# Shaping a nanobody interface against sirohydrochlorin cobaltochelatase

A binder at this site must cover greasy methionine, valine and isoleucine side chains while accommodating the glutamates, arginine and histidines among them. Burying nonpolar surface is favorable, but taking a polar group away from water is costly unless it finds a new partner.

The target is sirohydrochlorin cobaltochelatase from Methanosarcinales, possibly a single domain of it, and the binder is a nanobody. All structures and binding outcomes here come from computation, and none from measurement.

Target sequence: MDEIGILVMGHGSKLPYNKEIVESVAKNLAKKHDIRVQTAYMGMNEPSIEEGLRMLAETGVKRIVAVPIFLAHGVHTLKDIPRVLGVSEGKTESITVNGNTVEVSYAGPLGADERIADIAFSRVQEVL

Starting nanobody: EVQLVESGGGLVQAGGSLRLSCVASGITLEKRLMAWYRQPPGNERDWVATILGELKTYADSVKGRFTVSRDNAKNTLYLQMNSLEPEDTATYYCWDYDFDIWGQGTLVTVSS

The predicted pose of the binder on its target:
């Protein structure tokens, strides 16, 4: 059975907020599912997507699932990220990083999920 | 101020080769997400190649013929173009993700 790693990808920012969210998602995914999870960013923050892929590949996982922590599709999820990964959404390709070859799948963004409405309502309640 | 300047374009016969350069000032190119694009006459700008660290990807139309690379000492991004075809005729641009900036472009004309 092949071992799977998750690459949790953020936009990156000079401000700390994107990194804080991405790290929180990664920590909770790893905790809840007992799975290897690595954070990565498109720019501004470390590790980069390339570095994150390398870190996961070095753990011996055979397949990496790259998940963008974005609410919806935009230029980054439709164009930039697939072009960095060499993988179209919902597809799997073999990628070589620093001499390691792994299968990489690219998952879609969070999208329209009912749980997001629950979060939004919590934000509403905080200012009432 | 951050600037990207492309050079190395020109007229070349089909089957020939050219190497384009993108020299950066005001930023260090090392480990940055960067890309090459091209704009054929009368058309929109098309993606050609992306580089992030050692990760390099290419549009299907140029795979096996074009190679992107970076020389950190010269702060320069390269595009090596081999086996050029008339369809490769375009103005070529380099692009930086973080600053969302483009160079002025360098024209490549491939004659049959």
């Amino acid at each position: 059975m092949d071992e799977i790693g998750i690459l949790v990808m953020g936009h990156g920012s000079k401000l700390p907020y994107n990194k804080e969210i991405v790290e929180s998602v990664a920590k909770n995914l790893a905790k809840k599912h007992d799975i290897r999870v690595q954070t990565a960013y498109m720019g501004m923050n470390e590790p980069s997507i390339e570095e994150g892929l390398r870190m996961l590949a070095e753990t011996g996982v055979k397949r990496i699932v790259a998940v963008p922590i974005f609410l919806a599709h935009g230029v980054h999820t439709l164009k930039d990220i697939p072009r960095v990964l060499g993988v179209s959404e919902g597809k799997t390709e073999s990628i070589t990083v620093n001499g390691n070859t792994v299968e990489v799948s690219y998952a879609g963004p969070l999208g329209a999920d009912e749980r997001i409405a629950d979060i939004a309502f919590s934000r509403v309640q905080e200012v009432l | 101020e951050v600037q990207l300047v492309e050079s190395g374009g020109g007229l070349v016969q089909a089957g020939g080769s050219l190497r384009l350069s993108c020299v950066a000032s005001g930023i260090t190119l090392e480990k940055r997400l960067m890309a090459w694009y091209r704009q054929p006459p009368g058309n929109e700008r098309d993606w050609v190649a992306t580089i992030l660290g050692e990760l390099k990807t290419y549009a299907d139309s140029v795979k096996g013929r074009f190679t992107v690379s970076r020389d950190n000492a010269k702060n320069t991004l390269y595009l090596q173009m081999n086996s050029l075809e008339p369809e490769d005729t375009a103005t070529y641009y380099c692009w930086d993700y973080d600053f969302d900036i483009w160079g002025q472009g360098t024209l490549v004309t491939v004659s049959s």

Residues are numbered sequentially along each chain, without an antibody numbering scheme. Each mutant makes one swap in the running best nanobody and is compared with it.

## 1. L52M

The binder's L52, in CDR2, rests against target S48, I49, E50 and V84. With methionine here, predicted binding is stronger, and L52M joins the running best. M52 keeps those neighbors and also reaches target M42, probably because its longer, unbranched chain can follow the surface further.

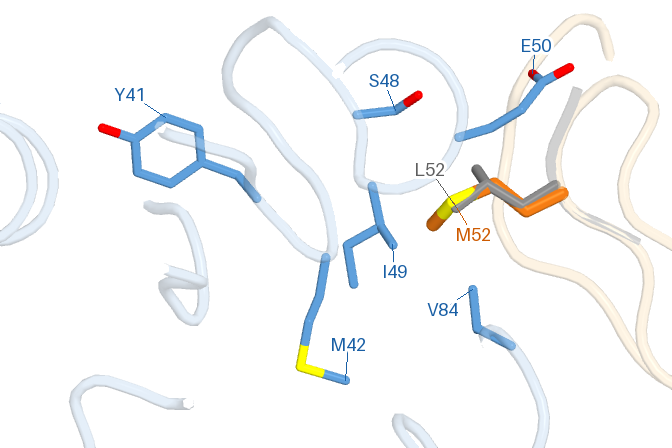
L52M beside target M42, S48, I49, E50 and V84, with the old side chain gray, the new one orange and the target's residues blue. Dashes in these pictures mark polar contacts in a single prediction; some don't hold up in repeat predictions, and the text doesn't count them.

## 2. D98E

In CDR3, the binder's D98 lies against target M44. Lengthening it to glutamate leaves predicted binding about the same, so aspartate stays. E98 adds a hydrogen bond to the M44 backbone, but the cost of ordering a more flexible side chain may cancel the gain.

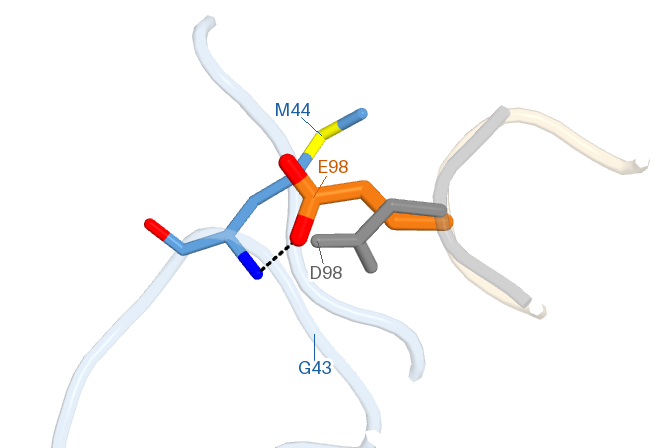
D98E beside target G43 and M44.

## 3. T50H

The binder's T50, in CDR2, touches target R83 and V84. The histidine mutant scores far below the running best. H50 retains R83 but loses V84, which binder L55 now touches. The ring is probably too bulky to sit where threonine does.

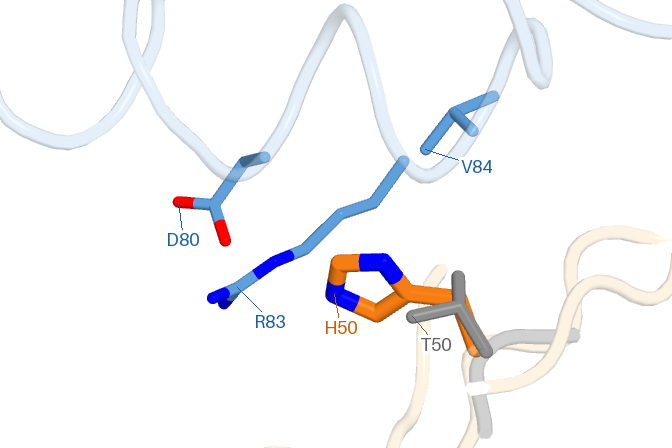
T50H with target D80, R83 and V84.

## 4. Y97I

The binder's Y97, in CDR3, hydrogen-bonds to target H11 and lies against H11, M42, G43 and H76. Isoleucine here is expected to reduce affinity sharply. I97 keeps only M42 and H76, suggesting that a short, branched side chain cannot span this patch.

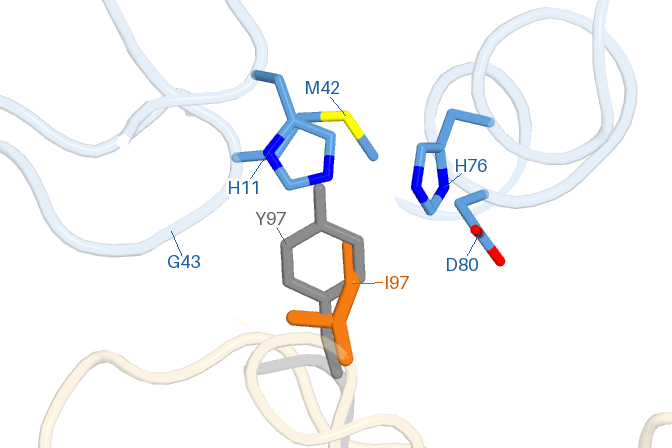
Y97I among target H11, M42, G43 and H76.

## 5. D98V

Valine replaces the binder's D98, the neighbor of target M44. The modelled interface deteriorates. V98 still touches M44, while binder Y97 trades target G43 for D80. Removing the carboxylate, or branching close to the backbone, may unsettle the loop.

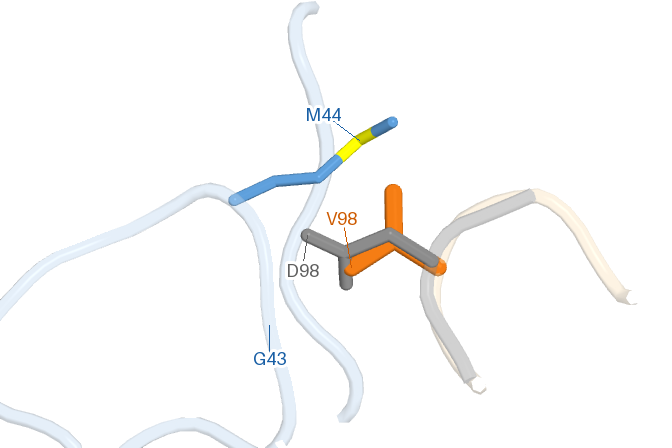
D98V next to target G43 and M44.

## 6. T57Y

The binder's T57, in CDR2, leans on target R83 and hydrogen-bonds to its backbone. With tyrosine, predicted binding is much weaker. The model cannot place this mutant reliably, so its contacts are unknown. A large ring plausibly has no room so near the target's main chain.

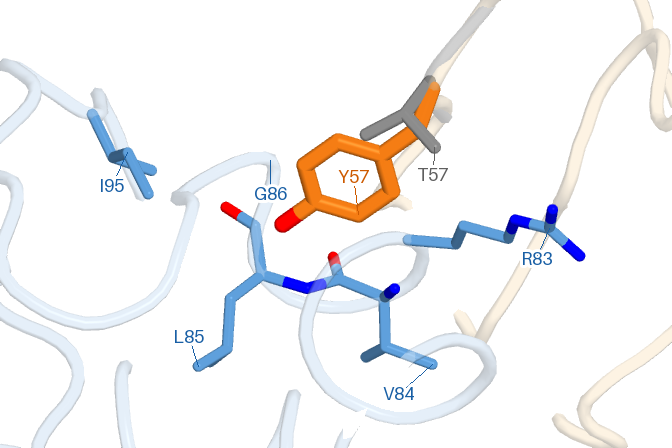
T57Y laid onto the earlier design's pose, near target R83, V84, L85 and G86.

## 7. T57V

Valine keeps the shape of the binder's T57 but lacks a hydroxyl to offer the backbone of target R83. The swap is expected to hurt badly, and the binding geometry is again uncertain. Since size hardly changes, the missing polar group is the likely cause.

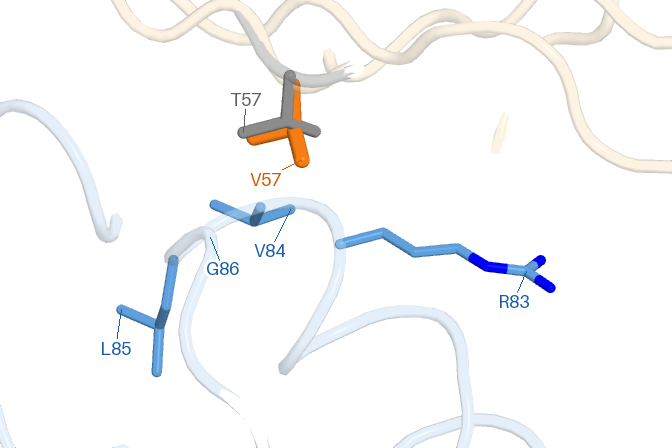
T57V superimposed on the earlier design's pose, with target R83, V84 and G86.

## 8. L55K

The binder's L55, in CDR2, contacts target E50, and lysine puts a positive charge near that acid. The mutant scores far below the running best, and no dependable arrangement of the complex emerges. Any attraction to E50 may be outweighed by placing a charge among nonpolar target residues such as L53 and V97.

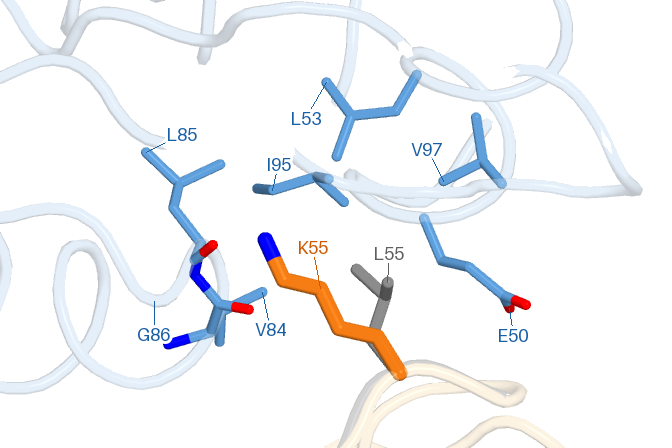
L55K placed on the earlier design's pose, near target E50, L53, I95 and V97.

## 9. L33I

In CDR1, the binder's L33 sits against target M42 and V84. Its isomer isoleucine makes predicted binding much weaker. I33 touches the same residues, but binder L55 gains target L53, and binder Y97 leaves target G43, meets D80 and hydrogen-bonds to H76. Moving the branch point may shift the whole fit, though these contacts do not explain so large a loss.

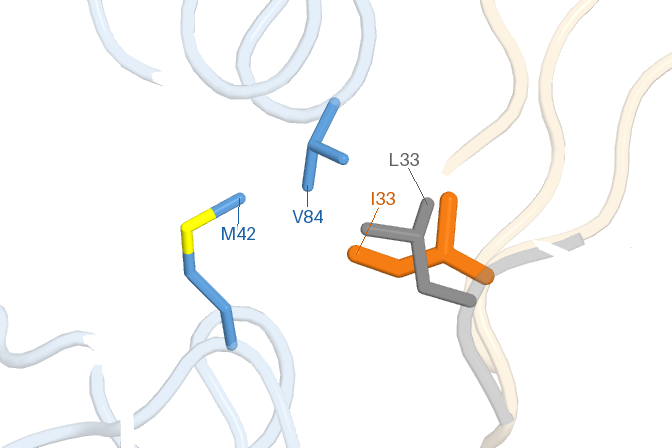
L33I against target M42 and V84.

## 10. L55W

Tryptophan replaces the binder's L55 beside target E50. The modelled interface deteriorates severely. Yet W55 keeps E50, reaches target L53, I95 and V97, and hydrogen-bonds to the V84 backbone. The contacts do not account for the result, which shows that touching more of the target need not mean fitting it better.

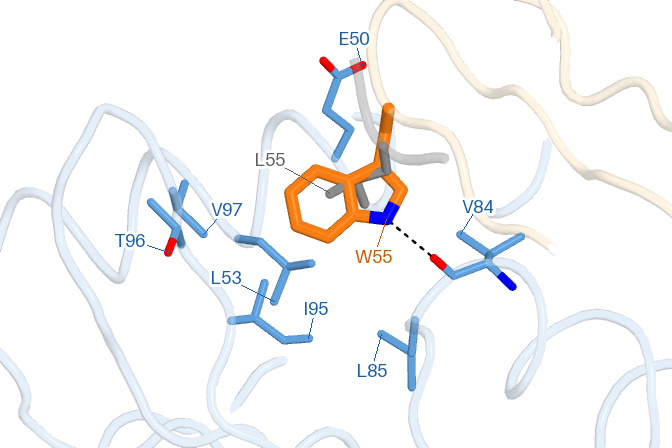
L55W among target E50, L53, V84, I95 and V97.

## 11. T50Q

The binder's T50, against target R83 and V84, becomes glutamine. This is expected to reduce affinity greatly, and the model settles on no trustworthy pose. Together with histidine, the result suggests that there is little room here for a larger polar side chain.

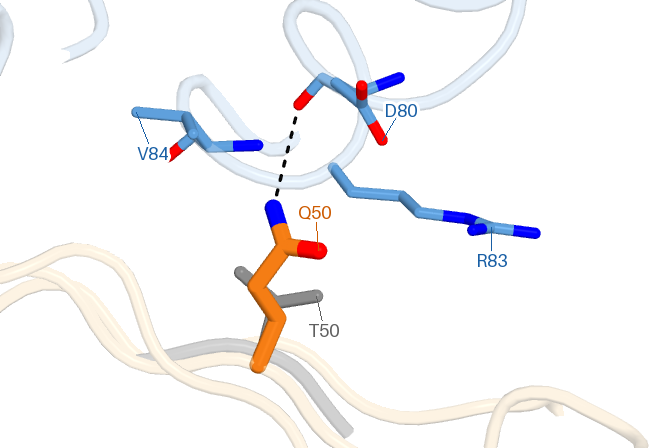
T50Q near target D80, R83 and V84.

## 12. T57N

Asparagine replaces the binder's T57, which hydrogen-bonds to the backbone of target R83. The swap is expected to enhance affinity and is carried forward with L52M. N57 no longer leans on R83, but bonds to the backbones of both R83 and V84. A compact polar group seems to suit this helix end, where nonpolar valine and bulky tyrosine do not.

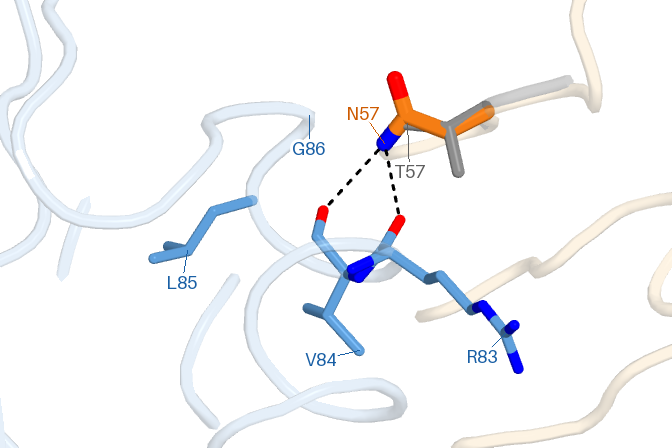
T57N alongside target R83, V84, L85 and G86.

## 13. D98F

In the running best, the binder's D98 touches target G43 and M44 and hydrogen-bonds to the M44 backbone. The phenylalanine mutant scores far below it. F98 reaches target H11 but loses that bond. Binder Y97 also gives up target G43 and its bond to the H11 backbone, instead meeting D80 and bonding to H76. As with valine, a nonpolar residue here appears to displace its neighbor.

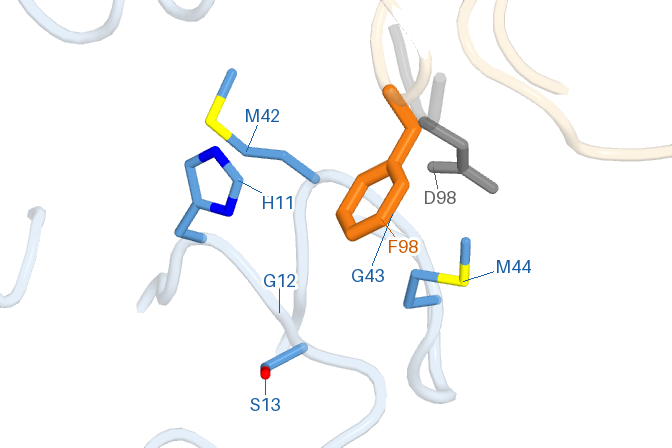
D98F with target H11, G43 and M44.

## 14. Y97F

The binder's Y97 now hydrogen-bonds to target H11, including its backbone, and covers M42, G43 and H76. Phenylalanine removes only the hydroxyl. The modelled interface improves, and Y97F joins L52M/T57N. F97 lies against H11, M42, G43 and H76 without hydrogen bonding. The ring probably provides the useful fit, while the hydroxyl's bonds may not repay its removal from water.

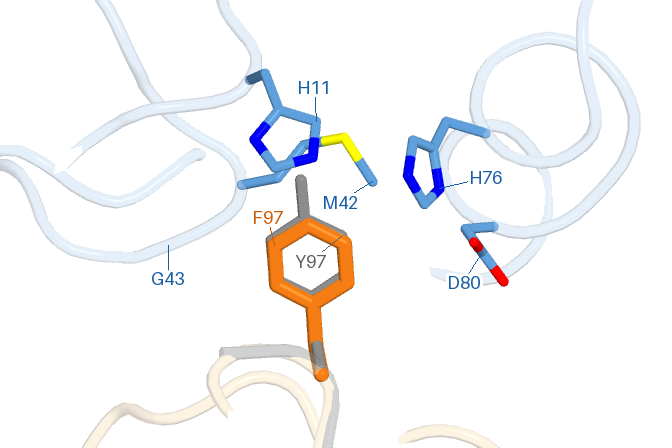
Y97F amid target H11, M42, G43 and H76.

## 15. M52Y

The binder's M52 spans target M42, S48, I49, E50 and V84. With tyrosine, predicted binding is weaker. Y52 hydrogen-bonds to the backbones of target Y41 and M42 but loses E50, which binder E54, also an acid, now touches. Binder K31 loses its packing against target E51. The rigid ring may force a less favorable seating than methionine allows.

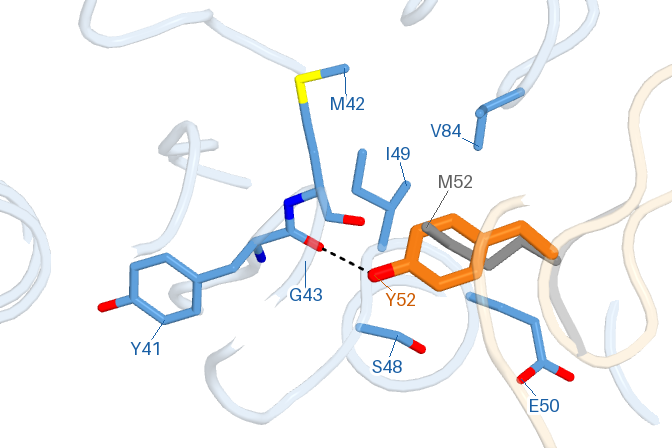
M52Y with target Y41, M42, S48, I49, E50 and V84.

## 16. L33W

Tryptophan replaces the binder's L33 against target M42 and V84. The swap is expected to hurt greatly. W33 adds target D80, but binder M52 loses target M42 and S48, and binder K31 no longer rests on target E51. The indole probably crowds its neighbors. With isoleucine also disfavored, leucine's particular shape seems to matter.

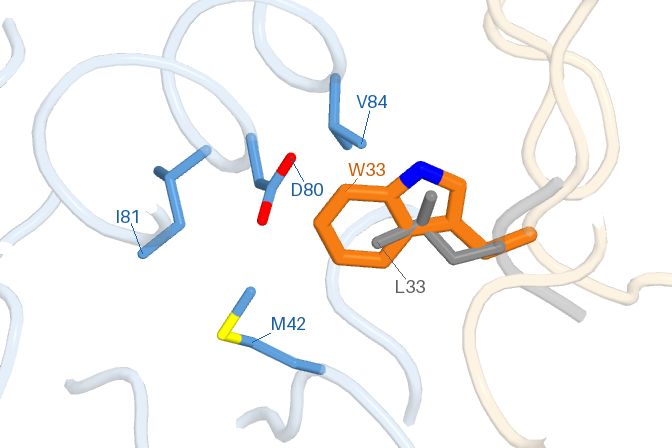
L33W beside target M42, D80 and V84.

## 17. D98E

Glutamate again replaces the binder's D98, which touches target G43 and M44 in the L52M/T57N/Y97F background. The mutant scores about level with the running best, which is retained. E98 bonds to the M44 backbone and loses G43, apparently an even trade.

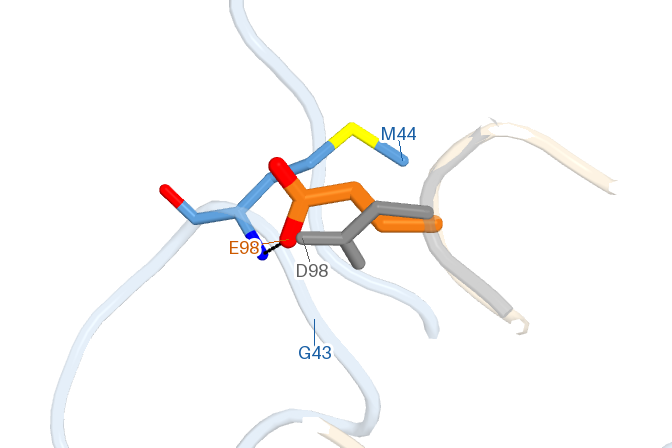
D98E near target G43 and M44.

## 18. F97L

The binder's F97, covering target H11, M42, G43 and H76, becomes leucine. Predicted binding is weaker. L97 gains D80 but loses H11 and G43, and binder L33 parts from target M42. Isoleucine loses H11 and G43 too, so this patch probably needs the reach and flat face of a ring.

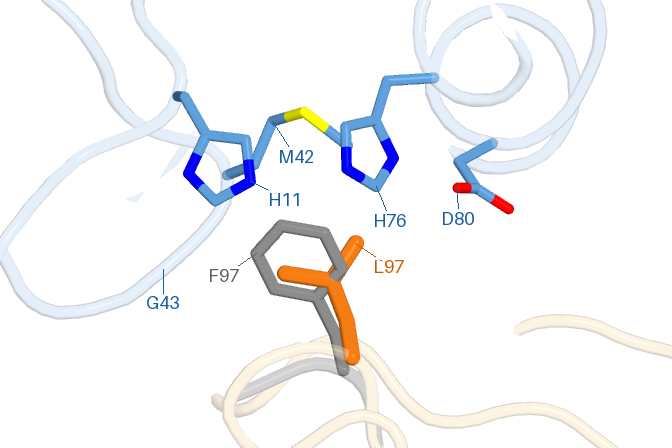
F97L with target H11, M42, G43, H76 and D80.

## What this target wants from a binder

The best design overall is L52M/T57N/Y97F. It scores far above the starting nanobody, and its interface is modelled with confidence.

Final nanobody: EVQLVESGGGLVQAGGSLRLSCVASGITLEKRLMAWYRQPPGNERDWVATIMGELKNYADSVKGRFTVSRDNAKNTLYLQMNSLEPEDTATYYCWDFDFDIWGQGTLVTVSS

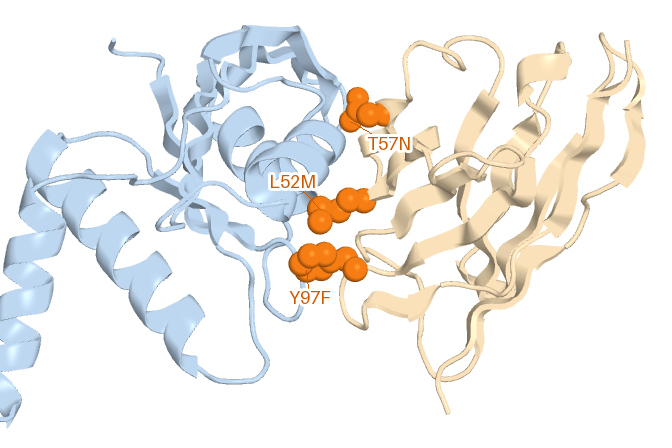
The whole final complex, with the target pale blue, the binder pale orange and the side chains that differ from the start as orange spheres.

The predictions favor closely fitted nonpolar side chains around target M42 and V84: leucine at binder position 33, flexible methionine at 52, and phenylalanine at 97, whose ring extends to target H11 and H76. They also favor keeping leucine at binder position 55, beside target E50 and V97, and small threonine at 50, against target R83 and V84.

Polar groups are preferred along the target's backbone. Asparagine at binder position 57 bonds to target R83 and V84, and either acid serves at 98, beside target M44. Binder K31 forms a salt bridge with target E51, while framework residues Y37 and W47 hold target R83, although no mutant tests these positions.

The predictions argue against extra bulk at binder positions 33, 50 and 55, isoleucine at 33, lysine at 55, tyrosine at 52 or 57, aliphatic residues at 97, and nonpolar ones at 57 or 98. An added contact is expected to help only when the rest of the interface can accommodate it.